The starting design is a 94-residue minibinder that rests its first and third helices against its target, the molybdopterin synthase sulfur carrier subunit. Helix 1 lies across the target's strands, and both helices meet its C-terminal tail.

Target sequence: MTNSSSITVLYFAQVAELVGTRQENWPLSAELSVADWVESLVARYPQLAPLQRRLKIAVNQEYAHKQTLIRVGDEVAVFEPVTGG

Starting design: SAEEEIDLLRREFRLWAVQFRYVLEEDIDLDDLNEDEREDLLDIIDVLFEFDEIYDAYIENPENARRTLRRFERLYDRIDRAYRRLRRRRRRRR

This is the structural model for those sequences.
């Protein structure tokens, strides 16, 4: 039986191109910080490593900080800024 | 269904607007834009307004869901390309 604990992840522009999709469900069993989640993201998609420091995260349509917690059911957006962050 | 895809695209366009707000408020210096970069910004703005107009019309008359979906897909392609062009222009050494 599939456990449906997950977040919805949306990818934009070059990030979507590198990942190969504009959205996916991401299994999540416990809350974690944006910083820790981004490390998991890059571990899953190593092609994102050169972008990692420039990635920006929005959680539930608000810009997030490294310490912001991501919880089951959240909507997480991943994008790059125009000029570099 | 077309309705479900429209709902996803609406969420995506809300996030495009969040990204654009970040660009204007935190990311770029508006005084340091060349003509091509200004055109890319205006294209992004035009797409966001056009999306809002089409979505408002769809909510009042949802009979044309498949046509609406095709229009949103074209708008998504437009804003995605404009954002990528702007980013490429800004990232080169000027």

All structures here are computed, and each gain or loss in binding is a prediction that no measurement has confirmed. Every design is built on the current lead, the best one so far, and compared with it. Substitutions always refer to the binder.

The first design, L8G/V18Q, ranks far worse than the start. In helix 1, L8 rests against target Q23 and V18 against target Y63, and the variant has no reliable placement. Removing two hydrophobic side chains, one for helix-weakening glycine, may be responsible.

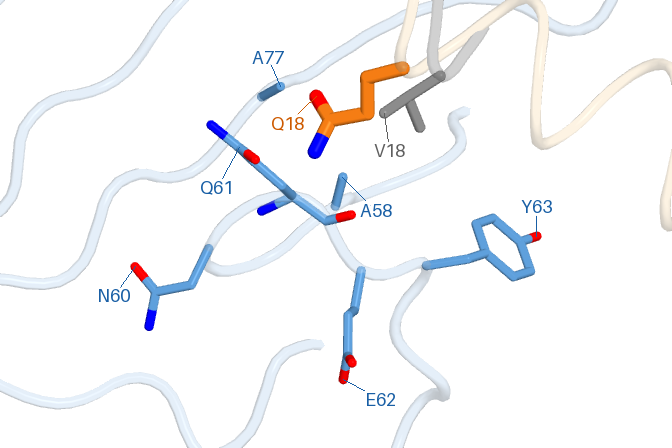
V18Q near target Q61 and Y63, with the old side chain in gray, the new one in orange and target residues in blue. Each close-up shows one of several predicted models, with close polar atoms joined by dashes; the discussion ignores those that don't recur across predictions.

E5R/L15V comes out far ahead in the prediction and becomes the current lead. Position 5 makes no lasting target contact with either side chain. L15 touches target L10, F12, Q61 and A77, while valine keeps only F12 and A77. A smaller residue may seat the helix more comfortably on the strands, though the two substitutions are not tested separately.

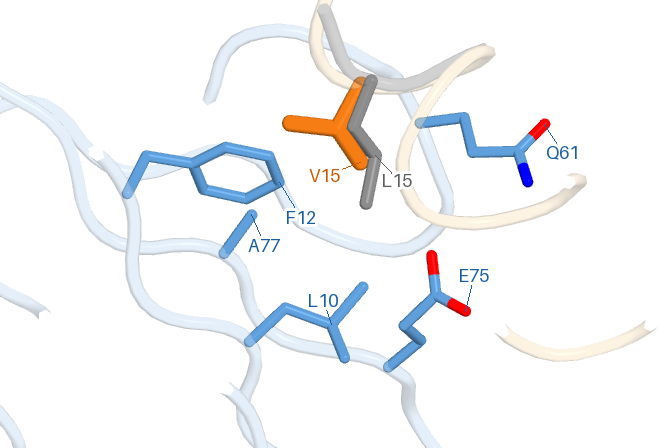
L15V among target L10, F12, Q61 and A77.

R11L/R21I is predicted to bind much more weakly. In the current lead, R11 forms a salt bridge with target E75, and R21 only grazes target Y63. The variant cannot be placed with confidence, perhaps because leucine cannot replace that charge pair.

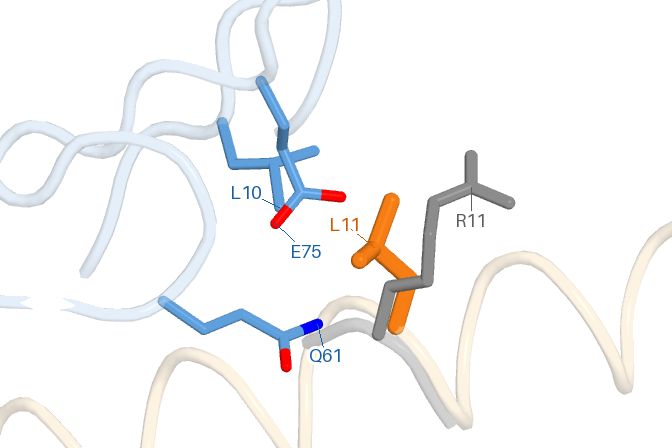
R11L, overlaid on the earlier design's pose, near target L10, Q61 and E75.

R14L/D27A is computed to be strongly unfavorable, with no dependable bound arrangement. R14 normally leans on target Q61, while D27 hydrogen-bonds to target T83 and the backbone of V82 and T83. Alanine's side chain cannot make those bonds, which may loosen the hold on the tail.

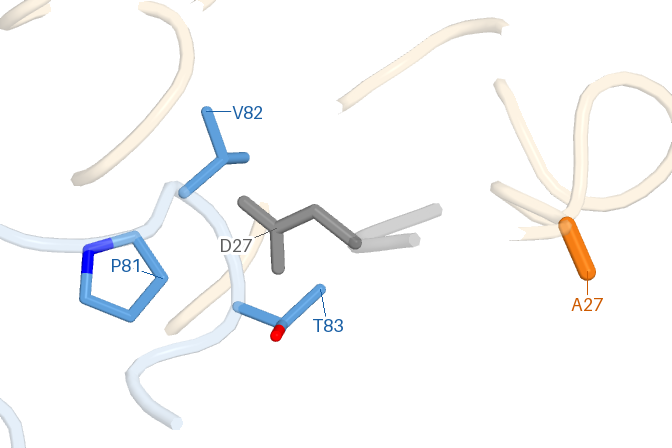
D27A, overlaid on the earlier design's pose, beside target P81, V82 and T83.

With Y83H/R84F, predicted affinity is far lower. On helix 3, Y83 hydrogen-bonds to the backbone of target E80, and R84 pairs with target E17. Histidine has less reach and phenylalanine no charge, so either could matter, but the variant's position is too uncertain to tell.

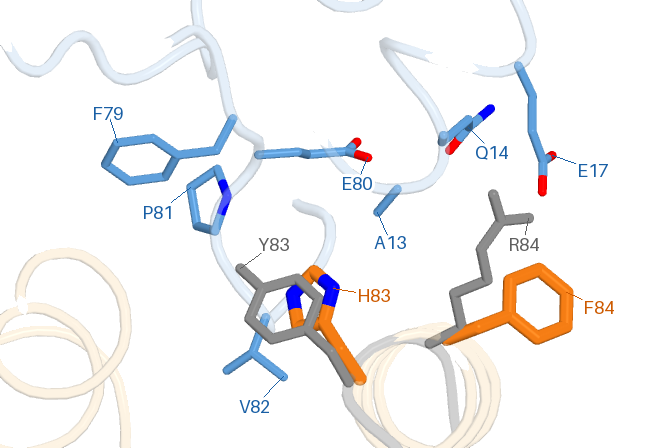
Y83H/R84F with target A13, E17, E80 and V82.

Y22V/R90E ranks worse. Y22 covers target K56, Y63 and P81, whereas valine reaches Y63 and F79. Position 90 still touches target V82 despite its reversed charge. Elsewhere, binder R87 gains a hydrogen bond to the tail's backbone and D27 loses one. The missing aromatic surface is one plausible cost.

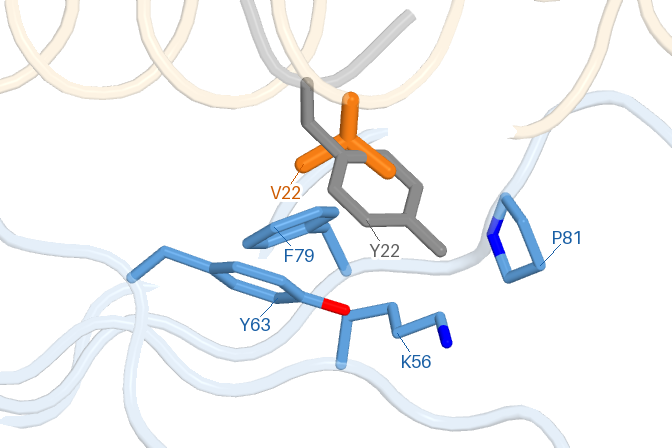
Y22V with target K56, Y63, F79 and P81.

Q19Y comes out far behind in the prediction. Glutamine sits against target F12 and F79. Tyrosine keeps F79 and adds a hydrogen bond to the backbone of target E80, but leaves F12, suggesting that the ring is too large to settle against both phenylalanines.

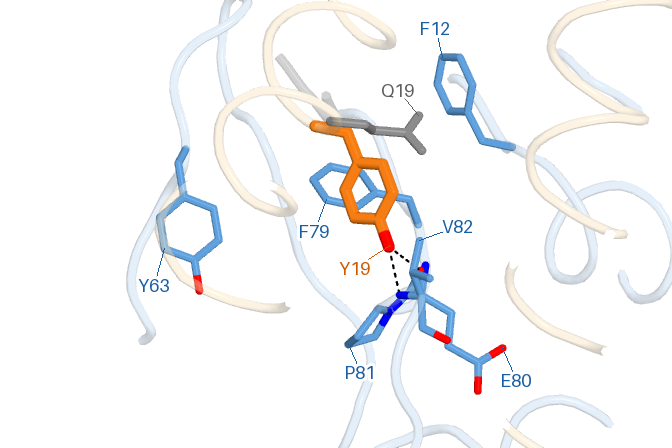
Q19Y near target F12, F79 and E80.

R11F/E12F ranks far worse. The original residues form salt bridges with target E75 and R22, respectively, and the variant finds no convincing position. Aromatic rings are probably poor replacements opposite these charged partners.

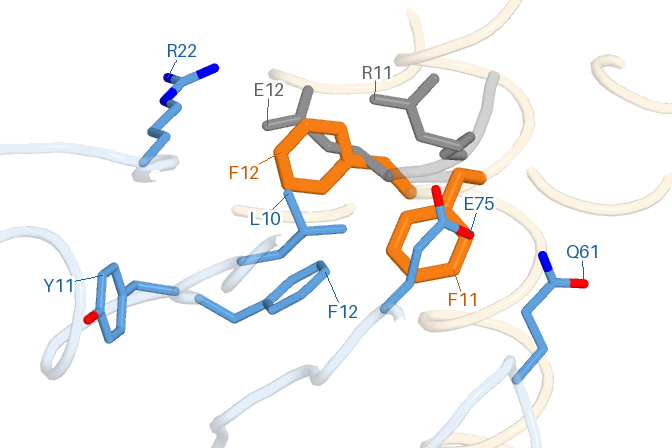
R11F/E12F near target F12, R22 and E75.

R90I/R94Q is predicted to bind more tightly and becomes the current lead, retaining E5R/L15V. Isoleucine keeps the contact with target V82 and adds T83. Position 94, previously without a steady partner, now hydrogen-bonds to the backbone of target G84, and binder R91 gains bonds to the backbone of target V82 and T83. Together, the substitutions appear to secure more of the tail.

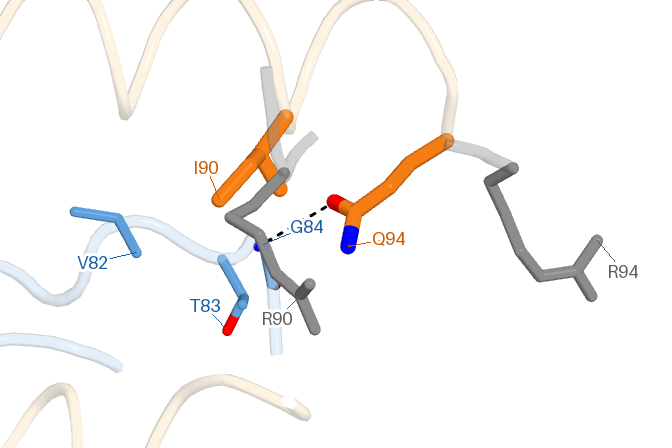
R90I/R94Q along target V82, T83 and G84.

For V18F, predicted affinity is much lower. Valine touches only target Y63, while phenylalanine also meets A58, Q61, E62 and F79. Touching more residues need not mean fitting better, and here the ring may crowd a tight space.

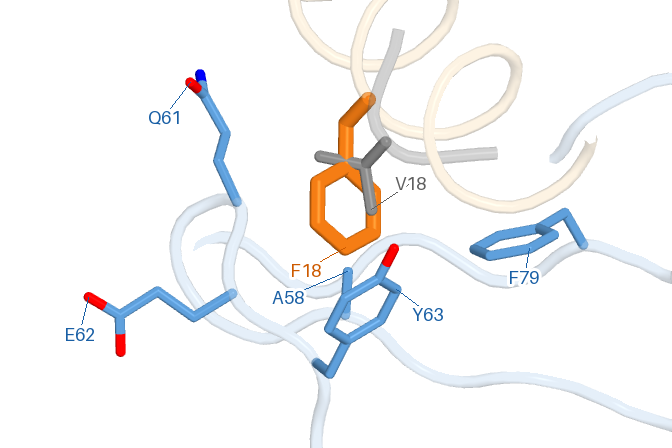
V18F among target A58, Q61, E62, Y63 and F79.

V15Y/Y83H is computed to be unfavorable. Tyrosine at 15 extends beyond target F12 and A77 to hydrogen-bond with E75 and the Q61 backbone. Histidine at 83 loses the bond to target E80 and only skims A13 and V82. Crowding at one site or lost contact at the other could outweigh the new bonds.

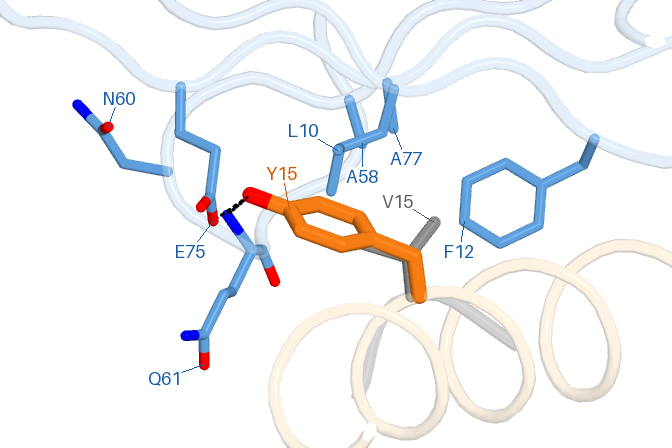
V15Y with target F12, Q61, E75 and A77.

Y22A/I90V ranks far worse. Alanine gives up tyrosine's contacts with target K56, F79 and P81 and hardly reaches Y63. Valine at 90 keeps target V82 but loses T83, and the bond from Q94 to target G84 disappears. Both shorter side chains leave less surface in contact, a likely explanation.

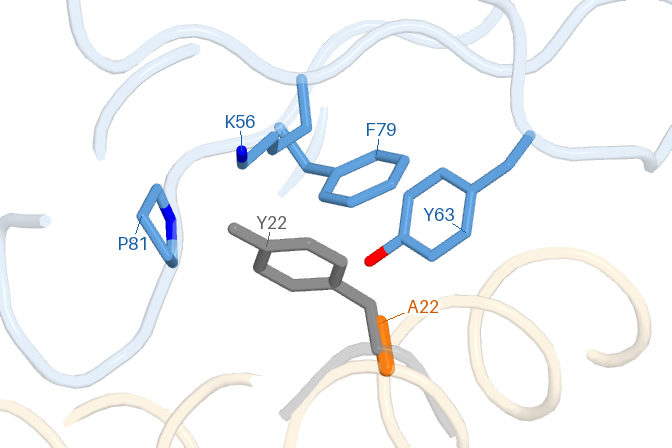
Y22A with target K56, Y63, F79 and P81.

Y76R is predicted to bind far more weakly. The helix 3 tyrosine lies against target R22 and hydrogen-bonds to it. Arginine stays in contact but trades that bond for two neighboring positive charges, which probably repel.

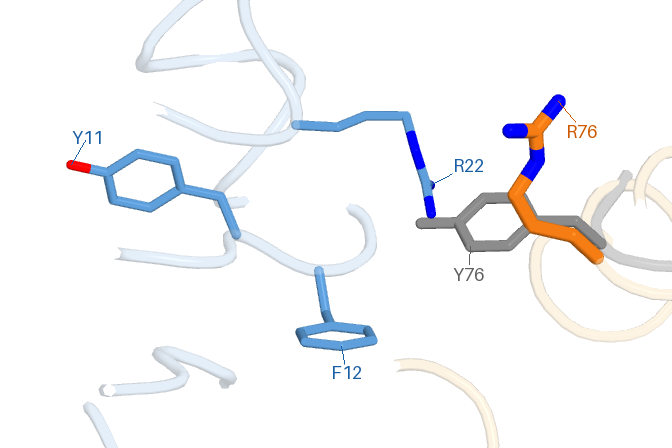
Y76R near target Y11, F12 and R22.

W16S/I90L comes out far behind in the prediction, without a trustworthy placement. In the current lead, W16 contacts target F12, and I90 contacts target V82 and T83. Exchanging tryptophan for small, polar serine is the more drastic change, though its effect is not isolated.

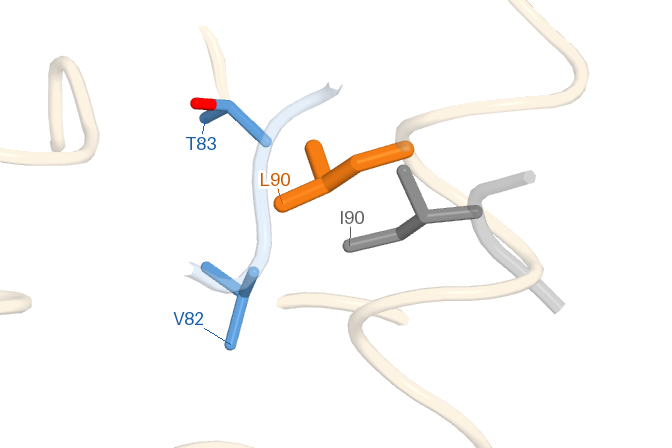
I90L beside target V82 and T83.

R14M ranks worse. Both side chains lie against target Q61, and contacts are even gained elsewhere, so the contacts do not explain this result. Arginine's charge or polar tip may be useful here.

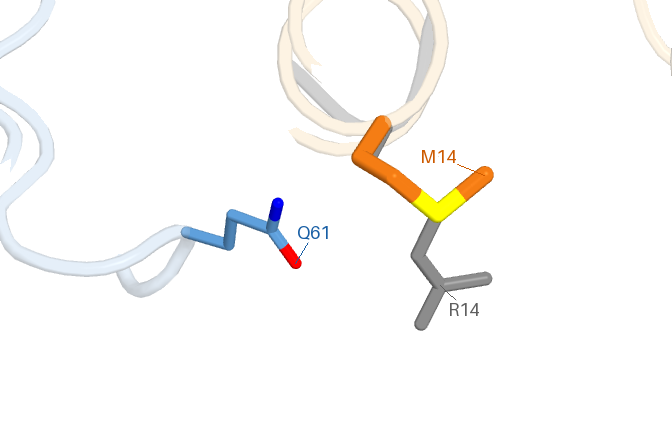
R14M beside target Q61.

E12W/V18E is computed to be highly unfavorable. It removes the acid that pairs with target R22 and puts a charge where valine meets target Y63. Either could be costly, and no clear binding position emerges.

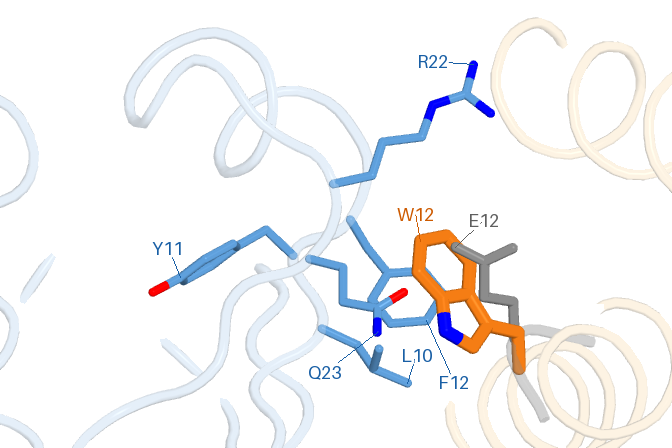
E12W near target F12, R22 and Q23.

R14L/V23W has far lower predicted affinity. R14 contacts target Q61 and V23 contacts target V82, but their replacements cannot be located reliably. Losing arginine may again contribute, and tryptophan may be too bulky beside the tail.

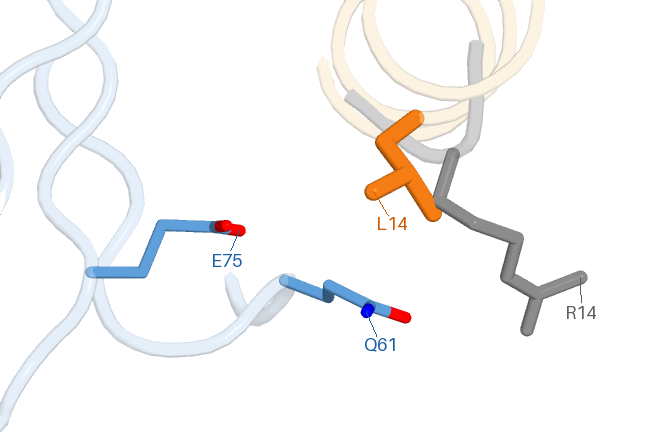
R14L near target Q61 and E75.

Q19I comes out ahead in the prediction and becomes the current lead. Isoleucine keeps glutamine's contacts with target F12 and F79, and neighboring V18 regains contact with target Q61. A compact hydrophobic side chain plausibly suits these two rings better than a polar amide or a large tyrosine.

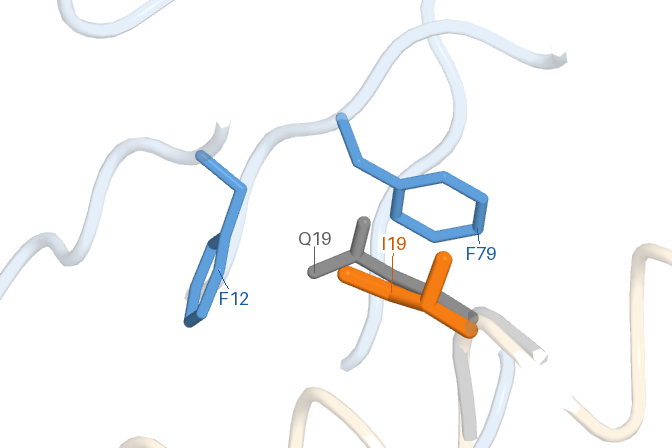
Q19I with target F12 and F79.

The best design overall carries E5R/L15V/Q19I/R90I/R94Q. It ranks far better than the start, and its interface is predicted with confidence.

Final design: SAEERIDLLRREFRVWAVIFRYVLEEDIDLDDLNEDEREDLLDIIDVLFEFDEIYDAYIENPENARRTLRRFERLYDRIDRAYRRLRRRIRRRQ

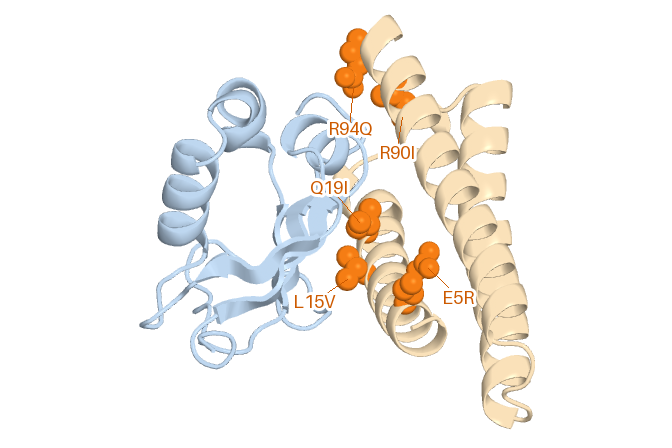
The final complex, with the target in pale blue, the binder in pale orange and side chains that differ from the start as orange spheres.

Against this target, the predictions favor compact hydrophobic residues in the middle of helix 1: V15 against target F12 and A77, V18 against Q61 and Y63, and I19 against F12 and F79. The binder's aromatics W16, Y22 and Y83 look worth keeping, although each is changed only alongside another residue.

Around that center, they favor complementary polar partners: binder R11, E12 and R84 opposite target E75, R22 and E17, with R14 beside target Q61 and Y76 beside target R22. Of these, only R14 and Y76 are supported by single substitutions. The target's tail appears best held by hydrophobic I90 together with hydrogen bonds from binder D27, R91 and Q94.

The predictions argue against aromatic bulk at binder positions 18 and 19, and possibly 15, against a positive charge at 76, and against trading salt bridges for hydrophobic side chains.